The target is 1-Cys peroxiredoxin from Neoptera.

Target sequence: MRLGTVVPDFSAVTTKGPINFYEWVGESWCVLFSHPSDFTPVCTTELGKMAVLVDEFTKRSVKVLGLSCDKLESHVDWINDIKSYCLDIKGEFPYPIISDSTRDLAVQLDMISEEDKDNVELALTIRSLYIIGPDKKVKLMMVYPTSTGRNIQEILRCIDSLQLCDRKNTIATPANWVPGEKVMILPTVKDEDLDTLFPNGYEKRSMPSSVDYLRTTTDY

Starting minibinder sequence: RRNRKKRSRKFFKALAEYLLEISGIDYRKTGKFNKDEAVKFLKKHEFDEDEIEILLDFLKERIEENGGKTSDEDLDEFLELIKEVYQ

Modelled complex:
Amino acid sequence: MRLGTVVPDFSAVTTKGPINFYEWVGESWCVLFSHPSDFTPVCTTELGKMAVLVDEFTKRSVKVLGLSCDKLESHVDWINDIKSYCLDIKGEFPYPIISDSTRDLAVQLDMISEEDKDNVELALTIRSLYIIGPDKKVKLMMVYPTSTGRNIQEILRCIDSLQLCDRKNTIATPANWVPGEKVMILPTVKDEDLDTLFPNGYEKRSMPSSVDYLRTTTDY
Amino acid sequence: RRNRKKRSRKFFKALAEYLLEISGIDYRKTGKFNKDEAVKFLKKHEFDEDEIEILLDFLKERIEENGGKTSDEDLDEFLELIKEVYQ
Repeated sequence: MRLGTVVPDFSAVTTKGPINFYEWVGESWCVLFSHPSDFTPVCTTELGKMAVLVDEFTKRSVKVLGLSCDKLESHVDWINDIKSYCLDIKGEFPYPIISDSTRDLAVQLDMISEEDKDNVELALTIRSLYIIGPDKKVKLMMVYPTSTGRNIQEILRCIDSLQLCDRKNTIATPANWVPGEKVMILPTVKDEDLDTLFPNGYEKRSMPSSVDYLRTTTDY
Repeated sequence: RRNRKKRSRKFFKALAEYLLEISGIDYRKTGKFNKDEAVKFLKKHEFDEDEIEILLDFLKERIEENGGKTSDEDLDEFLELIKEVYQ
């Protein structure tokens, strides 16, 4: 799995019924993420916090899809524990969770650790997360060890950056960017185009090198 | 029928697995076959009333015979029936 890989179409059984991935995702963005095991503490917090914030993904035209190698019955029963932990989840659990008991998808999507590569039948998924664009290409990847729970707000921040730069191919977001703060104007943008592209303003910063590459704007 | 979405064998297998598993779960919890989810998903996937009745009869019989547990044989047989009916 690499940035820009086209995620192949697949069919899977989920807690919300069978899906065909391309049909299910449609023209939306997708967060496809794996967790090691049902009925474990870190995984319970992660899927729960994702569910609490599902409307933030929906606002951004992003569908959420979970995956582990647990059986479907395990997911169905475990959802009750997740909802008990996160009381803000109202009604039905809001996103599907794939049961990949054969490990076929986990292997295909590079969600198995190096340690488990030769014992796939008993393997557990790692904490992988892919942000997939409407073109079915991997735009961003997060791969965490089992000891590190994922930060849902960071996932949303990354989506905001990806979607902004998809709409405006003249900019990139800098280190520690949060939405609303300054962005970098790409070096490929000519100075003569700045007034047209950024009519509400931009800044140029002089560098010791005298190379004029550091230009910023909030006009986005 | 003839304008129905083309479905892969893998999709029909996922449908068969889902229907057997969710019906089995309901049976083990309640002691009764509950058709509601099966009907919902079969309608969603373009099966008509006569086709659904055939599939529900199979599903009910196997779930009740096996105490809500599915076998690989049940999955294979149900998969082939789903494919035949959808064709």

All structures and binding effects described here are predicted by computation rather than measured in a laboratory.

## Design 1: Thr18

Mutating binder tyrosine 18 to threonine is disfavored by the calculation, so the starting sequence remains the parent, the best design so far. From the binder's first helix, Tyr18 lies against target Val13, Gly17, Pro18 and Leu72. Threonine keeps Gly17 and Pro18 but loses Val13 and Leu72, probably because it is too short to span this nonpolar surface as the ring does.

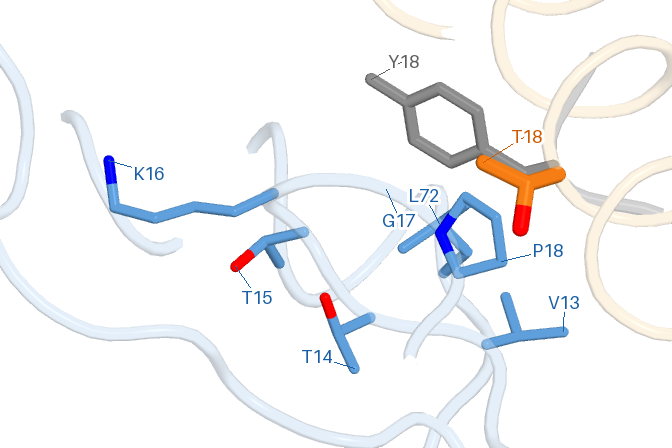
Tyrosine 18 to threonine, with the old side chain in gray, the new one in orange, and target Val13 through Pro18 and Leu72 in blue. The close-ups each come from a single predicted structure, whose polar contacts are dashed; the text goes by what most predictions agree on, which may be fewer bonds.

## Design 2: Lys18

Changing tyrosine 18 to lysine gives a far poorer predicted binder, and the parent stays. The variant cannot be placed reliably on the target, so its contacts are unknown. A flexible, charged chain is plausibly a poor substitute for a flat ring against target Val13, Pro18 and Leu72.

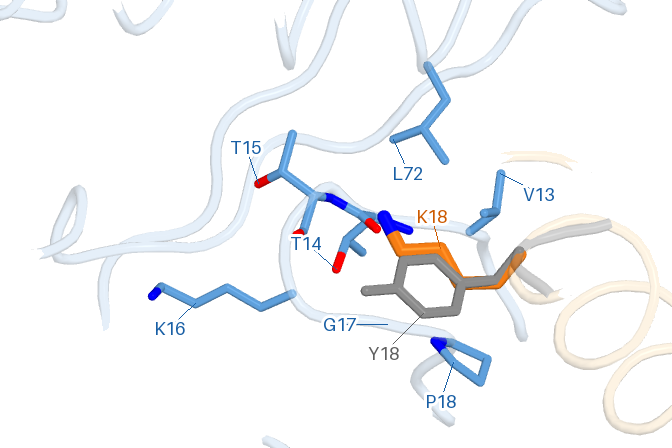
Tyrosine 18 to lysine, laid onto the parent's pose beside target Val13 through Pro18 and Leu72.

## Design 3: Lys28

Arginine 28 to lysine is favored by the calculation, and this design becomes the parent. Both side chains reach from the first helix to form a salt bridge with Glu73, on a target helix. Lysine is shorter and has a more compact charged group, which may fit the spacing better, but the unchanged pairing does not itself explain the gain.

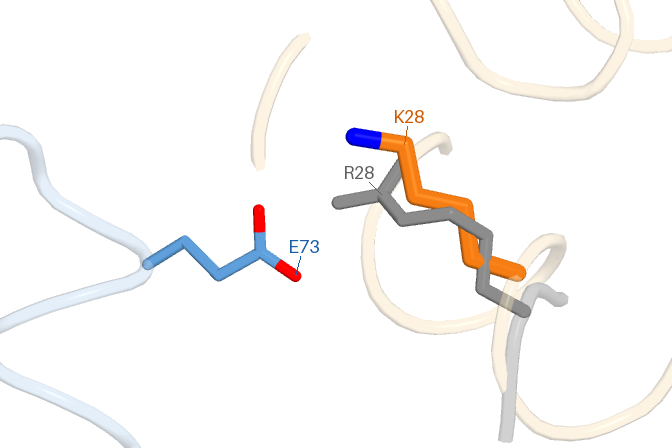
Arginine 28 to lysine, next to target Glu73.

## Design 4: Tyr15

The mutation of leucine 15 to tyrosine is strongly disfavored and is not kept. Either residue touches target Pro18, but the contacts change a helical turn away: binder Phe11 loses its backbone hydrogen bond to target Ser11 and its packing against Pro18 and Ile19. The larger ring seems to fit only by displacing its neighbor, a reminder to look beyond the mutated residue.

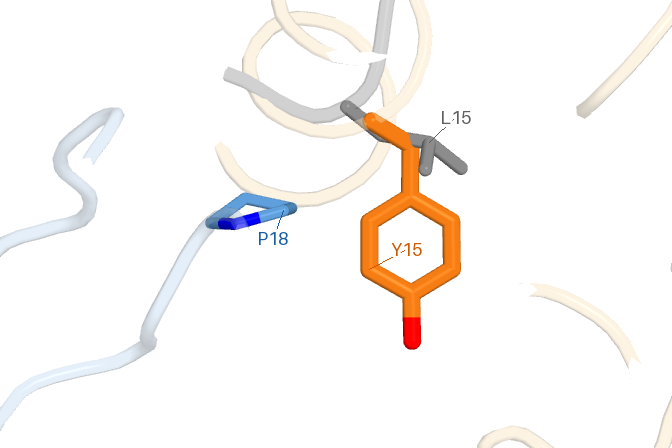
Leucine 15 to tyrosine, beside target Pro18.

## Design 5: Met22

Isoleucine 22 to methionine leaves predicted binding about the same, and the parent is retained. Ile22, in the first helix, has no consistent contact with the target, whereas the longer methionine reaches target Leu72 and Val76. The added nonpolar contact may be offset by the cost of ordering a flexible side chain.

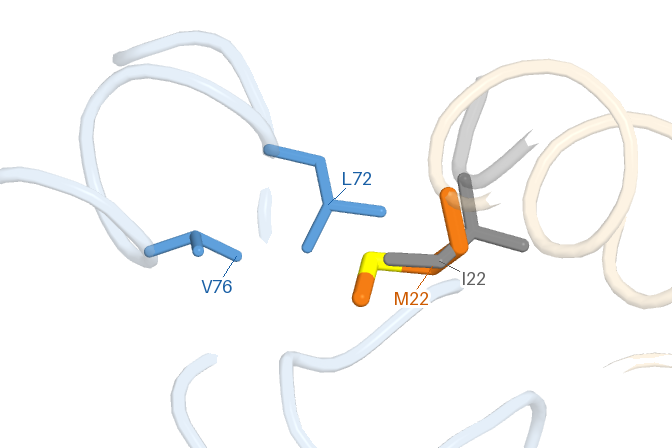
Isoleucine 22 to methionine, with target Leu72 and Val76.

## Design 6: Thr41

Mutating phenylalanine 41 to threonine yields a better predicted binder, so Thr41 joins Lys28 in the parent. Phe41, in the binder's second helix, covers target Lys16, Gly17 and Pro18, where a loop runs into a strand. Threonine touches only Pro18, while binder Lys5 gains packing against target Glu23. Removing the ring may let the binder settle more comfortably, though the local contacts alone do not account for the improvement.

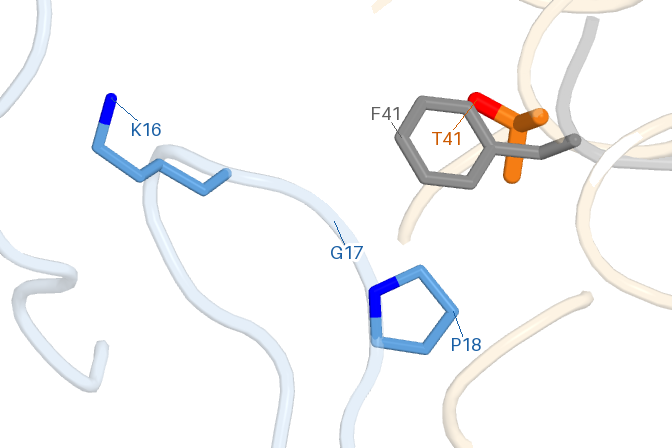
Phenylalanine 41 to threonine, near target Lys16, Gly17 and Pro18.

## Design 7: His18

With tyrosine 18 changed to histidine, the design is a much poorer predicted binder and is set aside. No dependable bound structure emerges to compare with tyrosine's contacts at target Val13, Gly17, Pro18 and Leu72. Histidine is aromatic, but smaller and more polar. Together with threonine and lysine, it suggests that this site calls for a broad, largely nonpolar face.

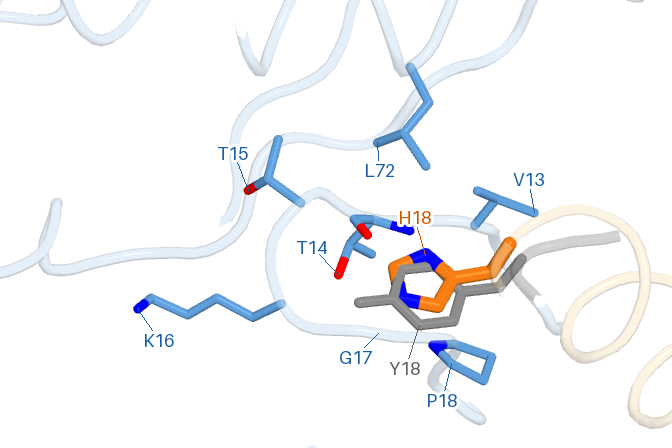
Tyrosine 18 to histidine, with target Val13 through Pro18 and Leu72.

## Design 8: Lys36

Aspartate 36 to lysine is neither favored nor disfavored, so Asp36 stays. Neither side chain at this second-helix position makes lasting contact with the target, which probably explains why even a charge reversal matters so little.

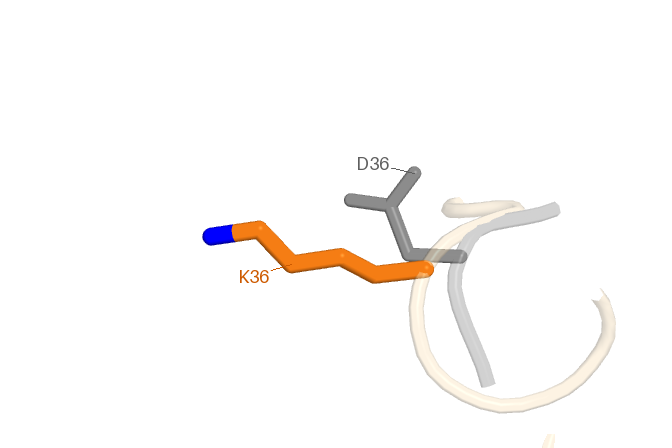
Aspartate 36 to lysine, with no target residue close enough to be drawn.

## Design 9: Leu11

Changing phenylalanine 11 to leucine makes little difference to the prediction, and the parent stands. In the first helix, Phe11 makes a backbone hydrogen bond to target Ser11 and rests against Pro18, Ile19 and Asn20. Leucine keeps only Ile19 and Asn20, and binder Lys5 loses its packing against target Glu23. A smaller hydrophobic side chain apparently covers enough of this strand.

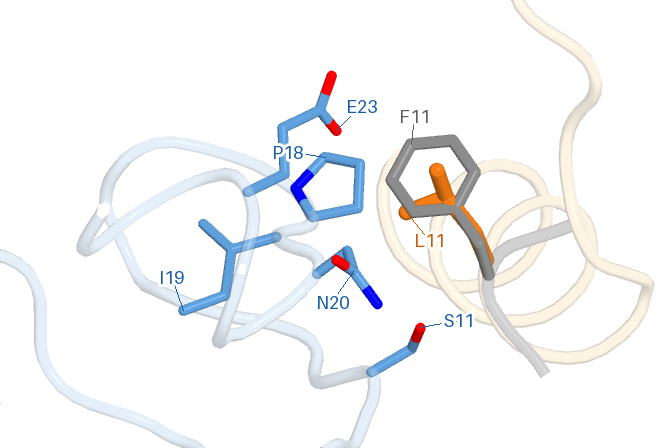
Phenylalanine 11 to leucine, with target Ser11, Pro18, Ile19, Asn20 and Glu23.

## Design 10: Val25

Isoleucine 25 to valine is roughly neutral in the calculation and is not carried forward. Ile25, in the first helix, meets target Leu72 and Glu73, while valine, a carbon smaller, reaches only Glu73. Contact with Leu72 from this position appears dispensable, perhaps because other binder residues also cover it.

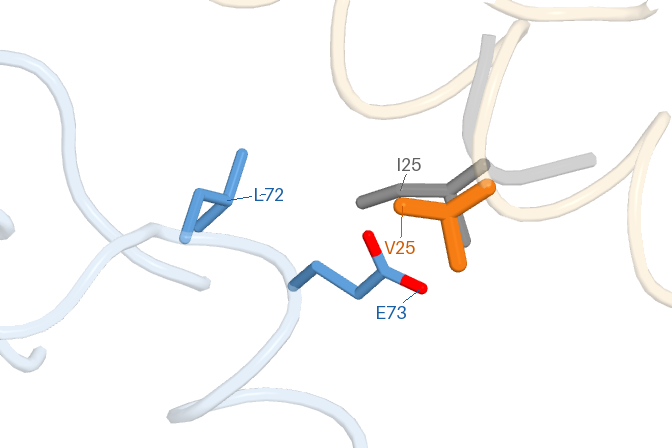
Isoleucine 25 to valine, beside target Leu72 and Glu73.

## Design 11: Trp14

The mutation of alanine 14 to tryptophan is heavily disfavored by the calculation, so the parent keeps Ala14. Its methyl group sits directly against target Ala12, where the binder's first helix passes close to a target strand. The tryptophan variant has no trustworthy placement on the target. The likely reason is that its bulky rings cannot fit in so narrow a gap.

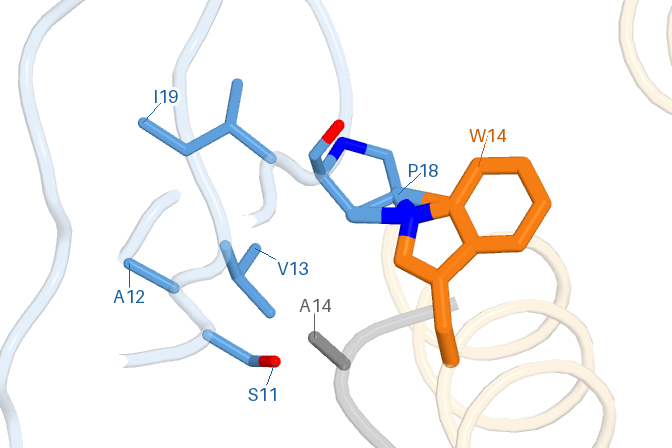
Alanine 14 to tryptophan, with target Ser11, Ala12, Val13, Pro18 and Ile19.

## Design 12: Thr5

Predicted binding hardly changes on mutating lysine 5 to threonine, and Lys5 is retained. From a binder loop, the lysine lies along target Glu23 and forms a salt bridge with it, whereas threonine only grazes that residue. The ion pair seems to add little, as is common where water competes for the charges.

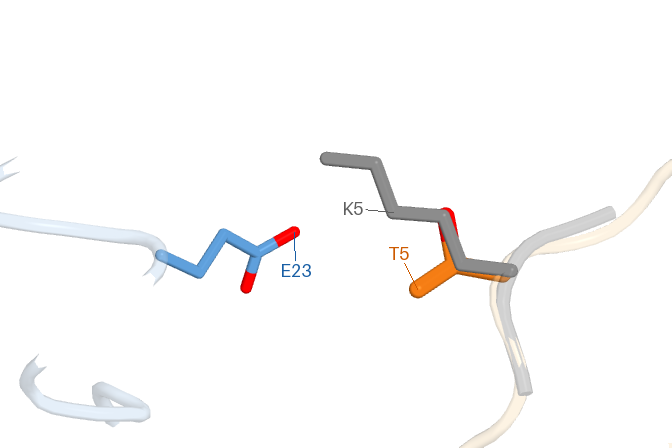
Lysine 5 to threonine, near target Glu23.

## Design 13: Val22

Isoleucine 22 to valine gives a predicted binder on a par with the parent, which is unchanged. In this parent Ile22 just brushes target Leu72, and valine has no persistent target contact. Shortening the side chain probably costs little because there is little to lose.

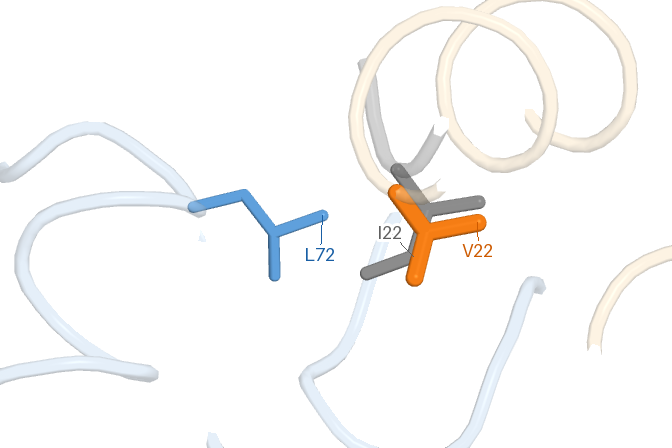
Isoleucine 22 to valine, near target Leu72.

## Design 14: Val21

Changing glutamate 21 to valine is favored by the calculation, and Val21 enters the parent alongside Lys28 and Thr41. Glu21, in the first helix, contacts target Leu72, and valine contacts both Leu72 and Glu73. A nonpolar side chain plausibly suits the leucine better, and it removes a negative charge from the vicinity of Glu73.

The wider interface also shifts. Binder Phe11 trades its backbone hydrogen bond to target Ser11 for packing there, and binder Ala14 gains target Val13 and Pro18. Meanwhile, binder Tyr18 loses target Val13, and binder Lys29 loses its salt bridge to target Asp77. The gain may owe something to this reseating as well.

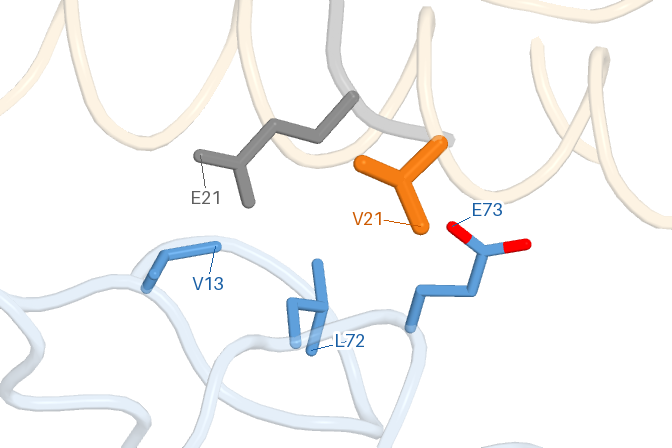
Glutamate 21 to valine, with target Val13, Leu72 and Glu73.

## Design 15: Asp17

Glutamate 17 to aspartate has no clear effect on predicted binding, so Glu17 remains. The glutamate leans from the first helix onto target Val13. The shorter aspartate only skims target Val13 and Leu72, and binder Phe11 loses its packing against target Ser11. These contacts appear to contribute little.

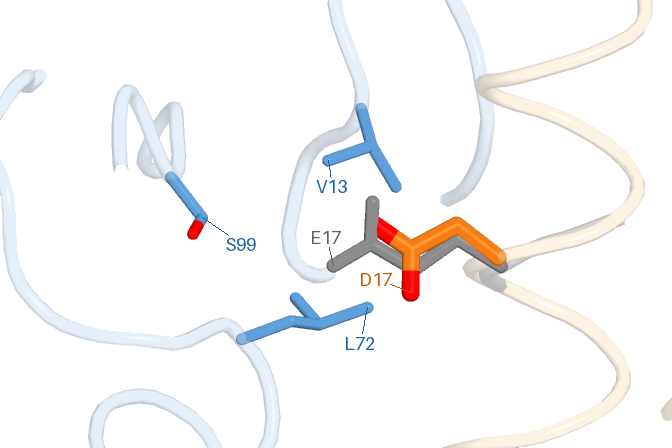
Glutamate 17 to aspartate, with target Val13, Leu72 and Ser99.

## Design 16: Met22 in a different parent

Isoleucine 22 to methionine, now in the presence of Val21 and Thr41, again comes out about even in the calculation and is not adopted. Ile22 makes glancing contact with target Val76. Methionine packs against it more fully, and binder Tyr18 regains target Val13. As in design 5, additional contact does not necessarily make a better predicted binder.

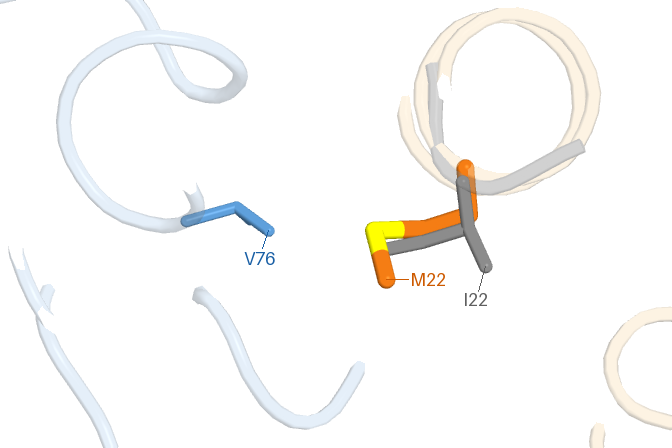
Isoleucine 22 to methionine, beside target Val76.

## What the predictions favor

The best design overall combines arginine 28 to lysine, phenylalanine 41 to threonine and glutamate 21 to valine. It is a far better predicted binder than the start, and its interface is modelled with confidence.

Final sequence: RRNRKKRSRKFFKALAEYLLVISGIDYKKTGKFNKDEAVKTLKKHEFDEDEIEILLDFLKERIEENGGKTSDEDLDEFLELIKEVYQ

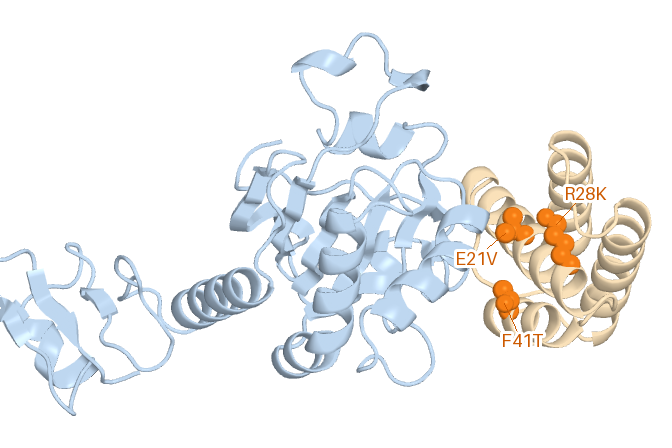
The final complex, with the target in pale blue, the binder in pale orange, and the mutated side chains Val21, Lys28 and Thr41 as orange spheres.

The binder's first helix carries most of the interface, crossing the target's strands and loop from Ser11 to Asn20 and continuing to the target helix bearing Leu72, Glu73 and Val76. The predictions are most demanding around target Ala12 and Pro18. Here they favor a small side chain at binder position 14, leucine over a bulkier ring at 15, and tyrosine at 18, which in the final model lies over target Lys16, Gly17 and Pro18. Binder position 11 accepts either phenylalanine or leucine. In the second helix, threonine is preferred to phenylalanine at 41, and it is binder His45 that contacts target Pro18 in the final model.

Against the target helix, the predictions favor nonpolar valine over glutamate at binder position 21, isoleucine or valine at 25, and lysine over arginine at 28 to pair with target Glu73. Binder Lys5 and Arg7 pair with target Glu23, although position 5, like 17, 22 and 36, tolerates the substitutions tried. What the predictions argue against most strongly is added bulk at binder positions 14 and 15, and a charged or smaller polar residue in place of Tyr18.